The target is a GntR family transcriptional regulator from Prevotellaceae.

Target sequence: MNFRDGQPIYLQIAERLMDEILAGQYTADERVPGVRDYSALLQVNVNTTVKAFDVLVQKGILYNKRGLGSFVSPDAIQIISDLRQDDLLNQLLPDLAHQMQHLGIPISKVVERLQQLISQRQEVQNSMAQTTSIV

Starting binder: DDFNYYWRELIDFVAAAYRRYKERKAEADDDEDARDLLREFKAELKRKYKEIVREIREQGLPEDAILFGRAYRKFFREIMRRIERR

Predicted structure:
């Protein structure tokens, strides 16, 4: 696993596991790899992985069963999604708003461009939704 | 496009698994056997889905794997709803 400078390694491990949950590799009430196994998979220190799992438990994304390991919370996808939205809005929007004021960019122009970009992705998703007719 | 390739692989698998499920359900002796068959069908879908997501991630496409997961959850919910109506 390649780690980025400037961010604690245990947070990057937590982000990876959140990505795997969002992708459905581990689903609600499913057991995730143990700290030892996950540390070996990522080739990182076990204590760093413990710290990452502790963060995820504190956020309610994982829960522990004594003697059985760590499990994906039924609410995990919603919790991760809310955290990612908050991070995006709190970090991206202030900088964007500042640049818009500096350059005189009207809000309507940004909305139009975002609608174009979002529409491209929705066309792909709509095509997939039509495939349920096989049942 | 790589995403459409993986989605086609999933759909082909689900269509085949659903045909097998229907055939076996038609021969089921009671409701408990039918529920076991449905549970088996769901497990087959889950295993295939995880295989595909692993492949997408192994190609270095973690964001695509997340989008695939969102699509799968919507698809699975609708498939189960249609099965319950039949």
């Amino acid at each position: 696993m390649n780690f980025r400078d400037g961010q604690p390694i245990y947070l990057q491990i937590a982000e990876r596991l959140m990505d795997e949950i969002l992708a459905g590799q581990y689903t609600a009430d499913e057991r995730v790899p143990g700290v030892r196994d996950y540390s070996a998979l990522l080739q990182v220190n076990v204590n760093t992985t413990v710290k990452a799992f502790d963060v995820l438990v504190q956020k309610g994304i994982l829960y522990n069963k004594r003697g059985l390991g760590s499990f994906v919370s039924p609410d995990a996808i919603q919790i991760i999604s809310d955290l990612r939205q908050d991070d995006l809005l709190n970090q991206l929007l202030p900088d964007l708003a500042h640049q818009m004021q500096h350059l005189g960019i009207p809000i309507s122009k940004v909305v139009e461009r975002l609608q174009q970009l979002i529409s491209q992705r929705q066309e792909v998703q709509n095509s997939m939704a039509q495939t349920t007719s096989i049942v | 496009d790589d995403f459409n390739y993986y989605w086609r692989e999933l759909i082909d698998f689900v269509a085949a698994a659903y045909r097998r499920y229907k055939e076996r359900k038609a021969e089921a002796d009671d409701d408990e056997d039918a529920r076991d068959l449905l549970r088996e069908f769901k497990a087959e879908l889950k295993r295939k889905y995880k295989e595909i997501v692993r492949e997408i991630r192994e190609q270095g496409l973690p964001e695509d794997a997340i989008l695939f997961g969102r699509a799968y959850r919507k698809f699975f919910r609708e498939i189960m709803r249609r099965i319950e109506r039949r």

All structures and binding effects here are computed by a model, not measured.

## Step 1: P62H

The binder's P62 sits in helix 3, with unknown contacts because the starting design cannot be placed reliably on the target. Is P62H likely to strengthen binding? Yes, the model predicts so, and this becomes the parent sequence. H62 makes no consistent contact, so the interface does not explain the gain. Proline lacks a backbone NH, and replacing it may steady the helix.

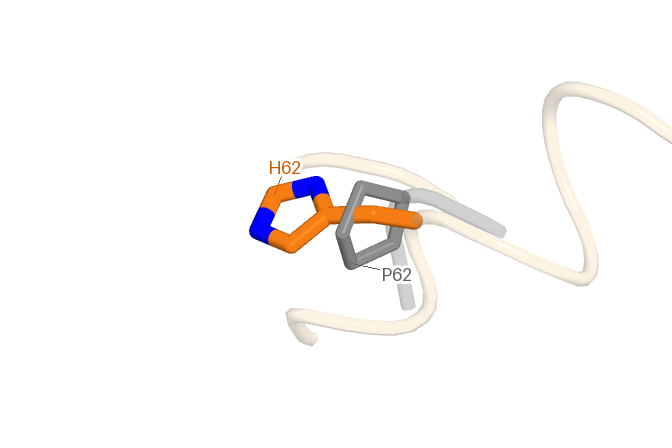
P62H, with no target residue near enough to draw; close-ups show old side chains in gray, new ones in orange and target residues in blue. Throughout, dashed lines are the polar contacts of just the one model drawn; only those that persist from model to model count as bonds in the text.

## Step 2: K74A

The binder's K74, also in helix 3, has no lasting contact with the target. Is K74A beneficial, detrimental or neutral? Detrimental, by prediction, so K74 stays. The variant no longer settles into a reliable pose, and no lost contact tells us why.

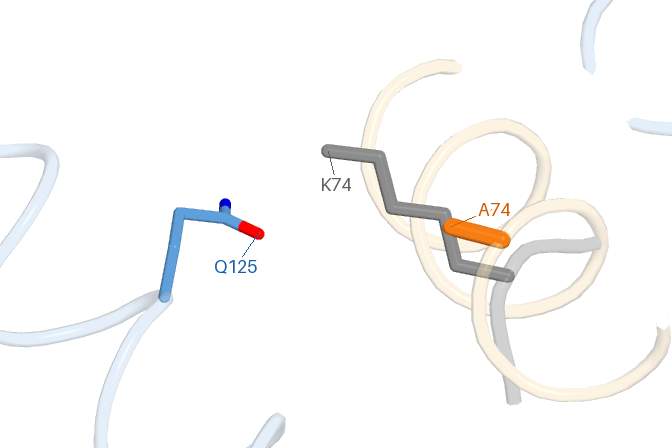
K74A, with the target's Q125.

## Step 3: R73Y/R82K

In binder helix 3, R73 hydrogen-bonds to the backbone of the target's L22 and rests against its I77. R82 lies against the target's T132, bonding to both side chain and backbone. How would R73Y/R82K change the interaction? It is predicted to weaken it greatly, and we drop both swaps. The pose becomes uncertain. Arginine's long reach and forked hydrogen-bonding tip may matter at either site.

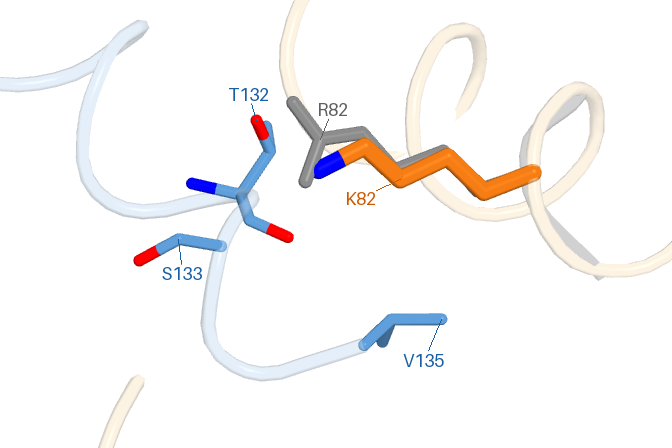
R82K, laid onto the earlier design's pose, with the target's T132, S133 and V135.

## Step 4: R57Q

R57, in binder helix 2, forms a salt bridge with the target's E20 but sits near its positive R16. Should we expect R57Q to strengthen binding? No, it is probably neutral, and the parent sequence stands. Q57 hydrogen-bonds to the target's Q25. Removing the charge gives up an attraction along with a repulsion, which may roughly cancel.

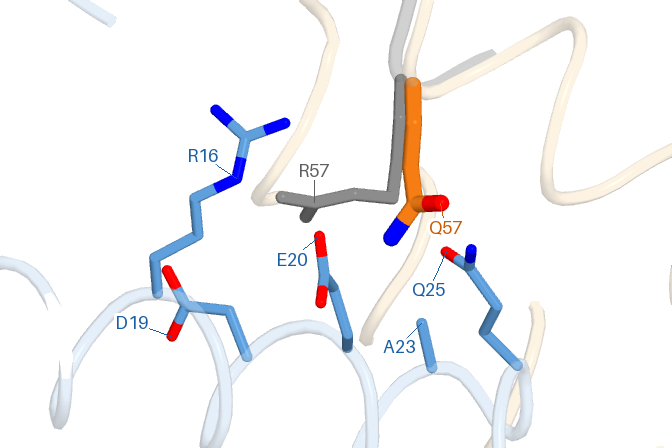
R57Q, with the target's R16, D19, E20, A23 and Q25.

## Step 5: A65I/R73Q

In binder helix 3, A65 just grazes the target's A23, while R73 holds the backbone of its L22. Would you call A65I/R73Q beneficial, detrimental or neutral? Strongly detrimental in the model, so neither swap is kept. Again no dependable pose emerges. Isoleucine may crowd the interface, or glutamine may fall short of that backbone; the pair cannot tell us which.

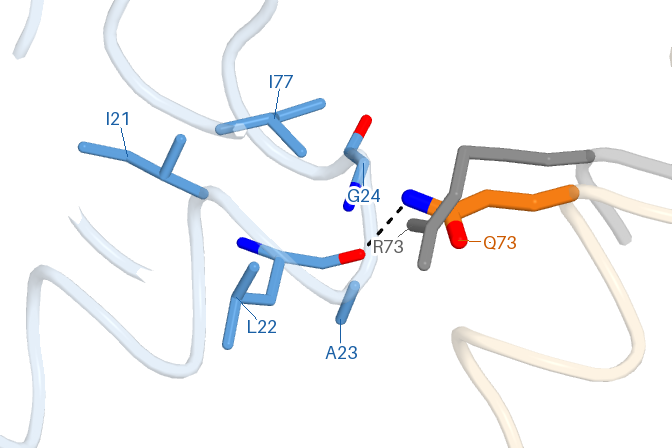
R73Q, with the target's L22, A23 and I77.

## Step 6: R57F

Back to the binder's R57, between the attraction of the target's E20 and the repulsion of its R16. What would R57F do to the interaction? It is predicted to strengthen it greatly, and F57 joins the parent sequence.

The ring lies across the target's D19, E20 and A23. Even acidic residues have carbon stems, and with alanine these probably offer a shelf for a broad, nonpolar side chain. The surroundings shift too: the binder's V53 and R54 gain contacts with the target's Q25, and H62 bonds to its D19. Binder residues K46, V53 and R73 let go of the target's T27, A23 and I77, respectively.

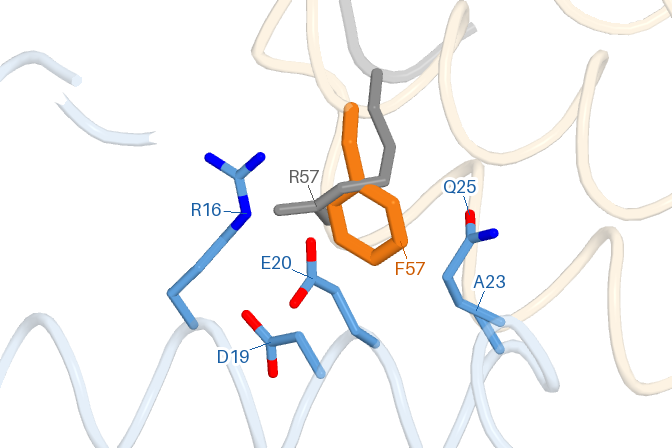
R57F, with the target's D19, E20 and A23.

## Step 7: R54Q/R86Y

R54, in binder helix 2, lies near the target's R16, forms a salt bridge with its E20 and hydrogen-bonds to its Q25 and Y26. The binder's terminal R86 bonds to the backbone of the target's V135. Is R54Q/R86Y likely to improve binding? No, it probably weakens it, and both arginines stay. Q54 only brushes the target's Q25, Y86 finds no regular partner, and the binder's W7 loses its bond to the target's T131. Losing these polar links plausibly outweighs any relief from repulsion.

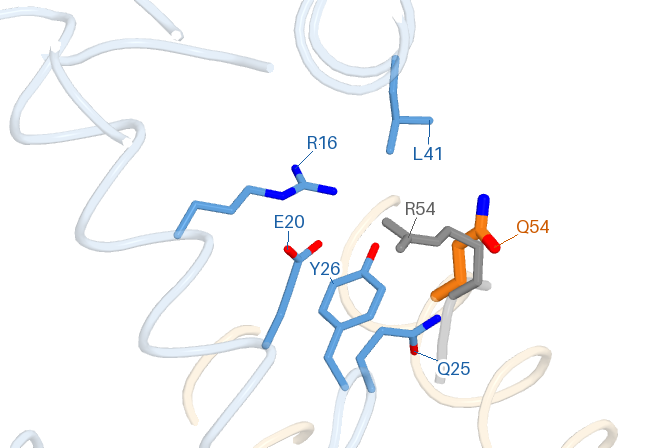
R54Q, with the target's R16, E20, Q25 and Y26.

## Step 8: A65S/R86F

The binder's A65 skims the target's A23, and R86 holds the backbone of the target's V135. Is A65S/R86F helpful, harmful or neutral? Very harmful to predicted binding, so we discard it. S65 still skims A23, but F86, whose ring cannot donate a conventional hydrogen bond, makes no stable contact. The binder's V53 replaces F57 against the target's A23, and H62 releases the target's D19. Either swap could be responsible.

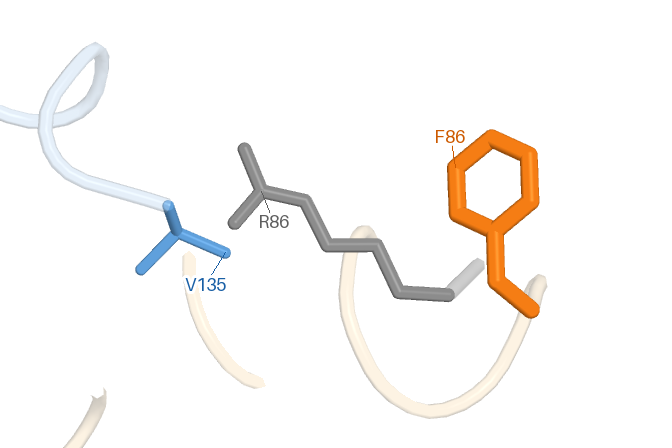
R86F, with the target's V135.

## Step 9: L67E

L67, in binder helix 3, lightly touches the target's R121 and Q125. How would L67E affect binding? It likely wouldn't change it, and L67 remains. E67 does form a salt bridge with the target's R121, but at the interface's edge, water may compete well enough to erase the benefit.

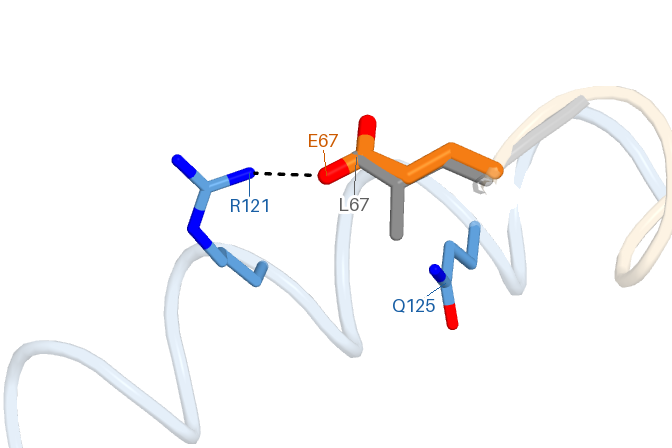
L67E, with the target's R121 and Q125.

## Step 10: Y49K/V53L

In binder helix 2, Y49 bonds to the backbone of the target's A23 and leans on its G24, while V53 rests on its Q25. Is Y49K/V53L likely to strengthen binding? Yes, the prediction improves, and both swaps enter the parent sequence. K49 bonds to the backbone of the target's G24, and L53 spreads over its A23, G24 and Q25. Lysine may suit the carbonyls exposed where this target helix ends, and the longer leucine may cover the turn better, though neither is tested alone.

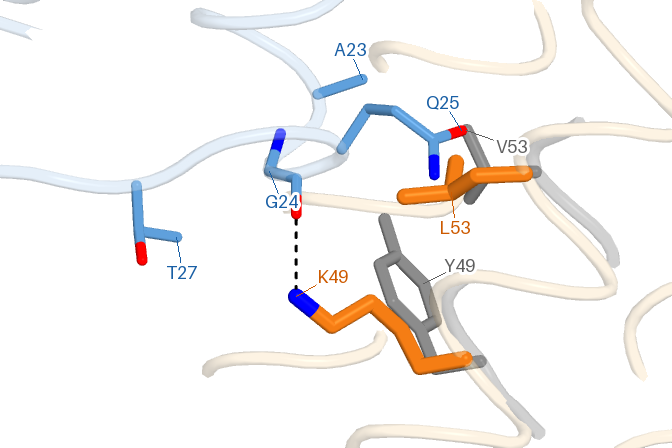
Y49K/V53L, with the target's A23, G24, Q25 and T27.

## Step 11: F75L

F75, in binder helix 3, presses against the target's T131 and T132. Is F75L beneficial, detrimental or neutral? Neutral, as modelled, so we keep F75. L75 only grazes the target's I134, and the binder's W7, E78 and I79 lose contacts with those threonines. The binder's Y18 picks up I134, however, suggesting that this end of the target can settle in more than one way.

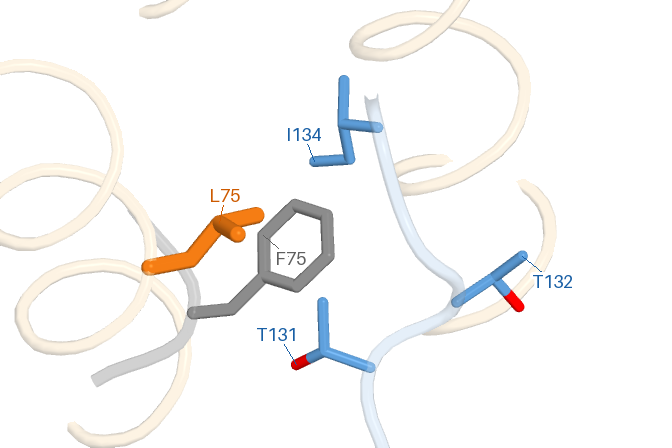
F75L, with the target's T131, T132 and I134.

## Step 12: I11T

I11, in binder helix 1, nestles against the target's T131 and I134. How would I11T change the interaction? It likely wouldn't, and the parent sequence is unchanged. T11 keeps only the T131 contact, but the binder's A15 and R82 now meet the target's I134 and V135, perhaps compensating for the smaller side chain.

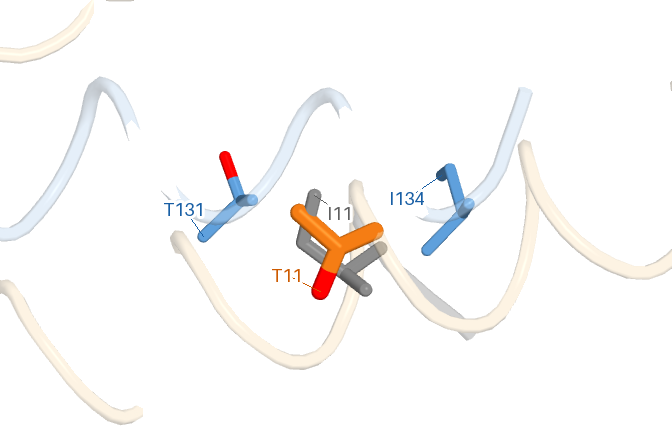
I11T, with the target's T131 and I134.

## Step 13: A71S

A71, in binder helix 3, makes glancing contact with the target's M128. Is A71S likely to tighten binding? No, it is probably neutral, and we leave it out. S71 touches M128 just as lightly, and its hydroxyl seems to find no partner on the target.

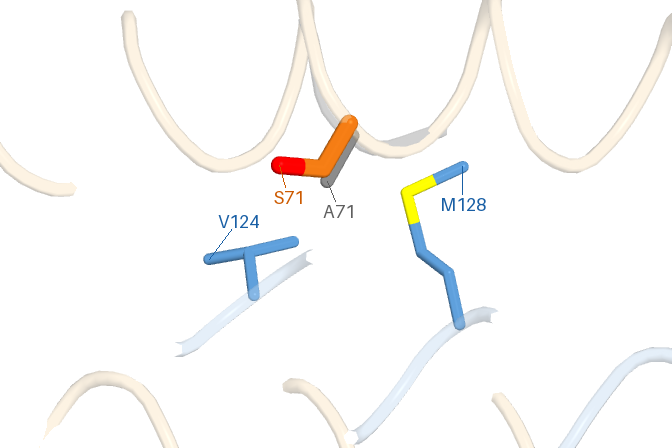
A71S, with the target's V124 and M128.

## Step 14: F57V

The binder's F57 covers the target's D19, E20 and A23. Does F57V help, hurt or make no difference? It hurts predicted binding greatly, so F57 stays. V57 scarcely reaches the target's R16 and E20, and the binder's R54 stops resting on the target's Q25. Taken with arginine and glutamine here, this suggests the site needs breadth as well as nonpolar character. Valine's poor fit to helices may add to the cost.

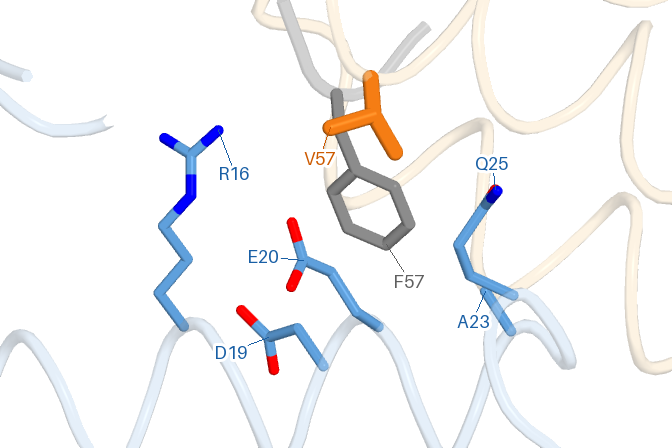
F57V, with the target's R16, D19, E20 and A23.

## Step 15: A65K/R82K

The binder's A65 brushes the target's A23, and R82 grips the target's T132. What would A65K/R82K do to binding? The model expects it to weaken sharply, and the pair is set aside. Yet K82 keeps the hydrogen bonds to T132, and K65 gains a salt bridge with the target's D19. Meanwhile, the binder's H62 loses its bond to D19, and R54 slips off the target's Q25. K65 may be displacing a better arrangement, though K82 cannot be cleared.

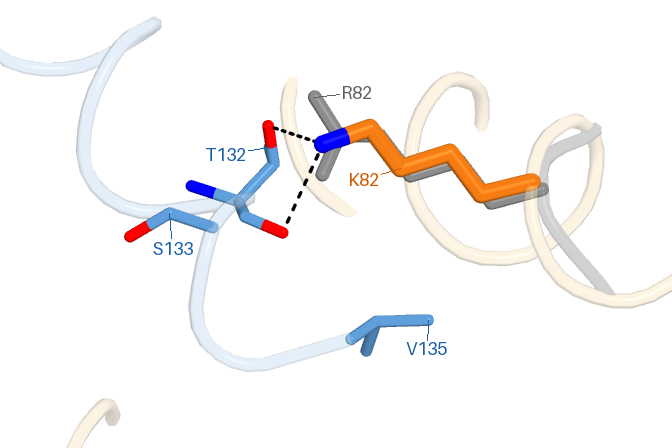
R82K, with the target's T132, S133 and V135.

## Step 16: I11M/I79T

The binder's I11 contacts the target's T131 and I134, and I79, in helix 3, contacts the target's T132 and V135. Is I11M/I79T likely to strengthen binding? No, it is probably neutral, and both isoleucines remain. The new side chains make only faint contact, and the target's T131 and T132 lose other contacts too. However, the binder's Y18 and F75 reach the target's I134, and R82 bonds to its S133. Rearrangement again seems to absorb the losses.

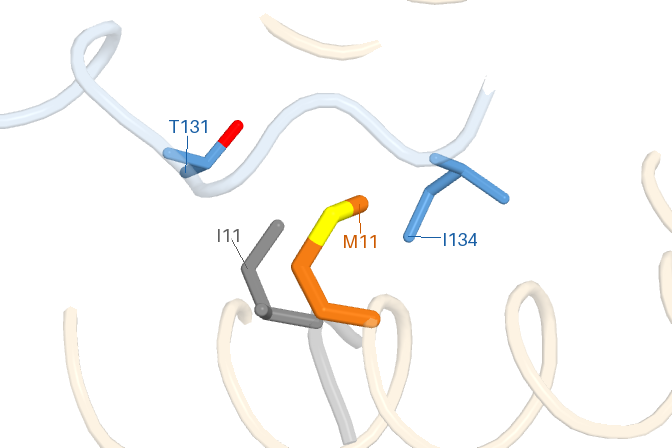
I11M, with the target's T131 and I134.

## Step 17: H62N

The binder's H62 now rests on the target's R16 and hydrogen-bonds to its D19. Is H62N beneficial, detrimental or neutral? Neutral in the prediction, so H62 is retained. N62 preserves the bond to D19, and the binder's F57 takes over against R16. Asparagine's amide can apparently stand in for histidine as a donor.

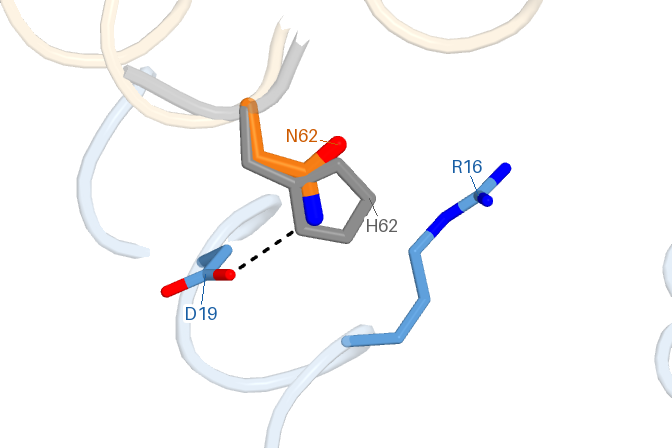
H62N, with the target's R16 and D19.

## What this target wants

The best design carries Y49K/V53L/R57F/P62H, with a confidently modelled interface and far better predicted binding than the start.

Final binder: DDFNYYWRELIDFVAAAYRRYKERKAEADDDEDARDLLREFKAELKRKKKEILREIFEQGLHEDAILFGRAYRKFFREIMRRIERR

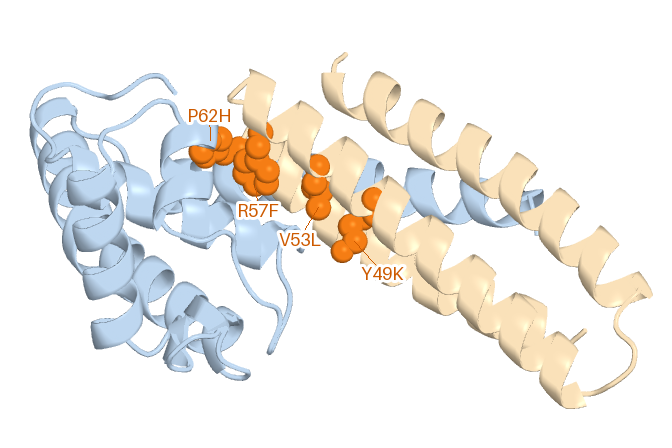
The final complex, with the target pale blue, the binder pale orange and the changed side chains as orange spheres.

Around the target's D19 to Y26, the predictions favor a broad aromatic ring at binder position 57, leucine at 53 together with lysine at 49, and a hydrogen-bond donor such as histidine or asparagine at 62. The binder's R54 and R73 supply long polar reach, while K46 and K50 pair with the target's E30.

Along the target's M128 to V135, the binder's F3, I11, V14, Y18, F75 and I79 provide nonpolar cover, with some freedom at 11, 75 and 79. Its W7, R82 and R86 add hydrogen bonds.

The predictions argue against valine at binder position 57, proline at 62 and alanine at 74. They also favor keeping A65 and the arginines at 54, 73, 82 and 86, although these were changed only in pairs. A new salt bridge alone is no reason to expect stronger binding.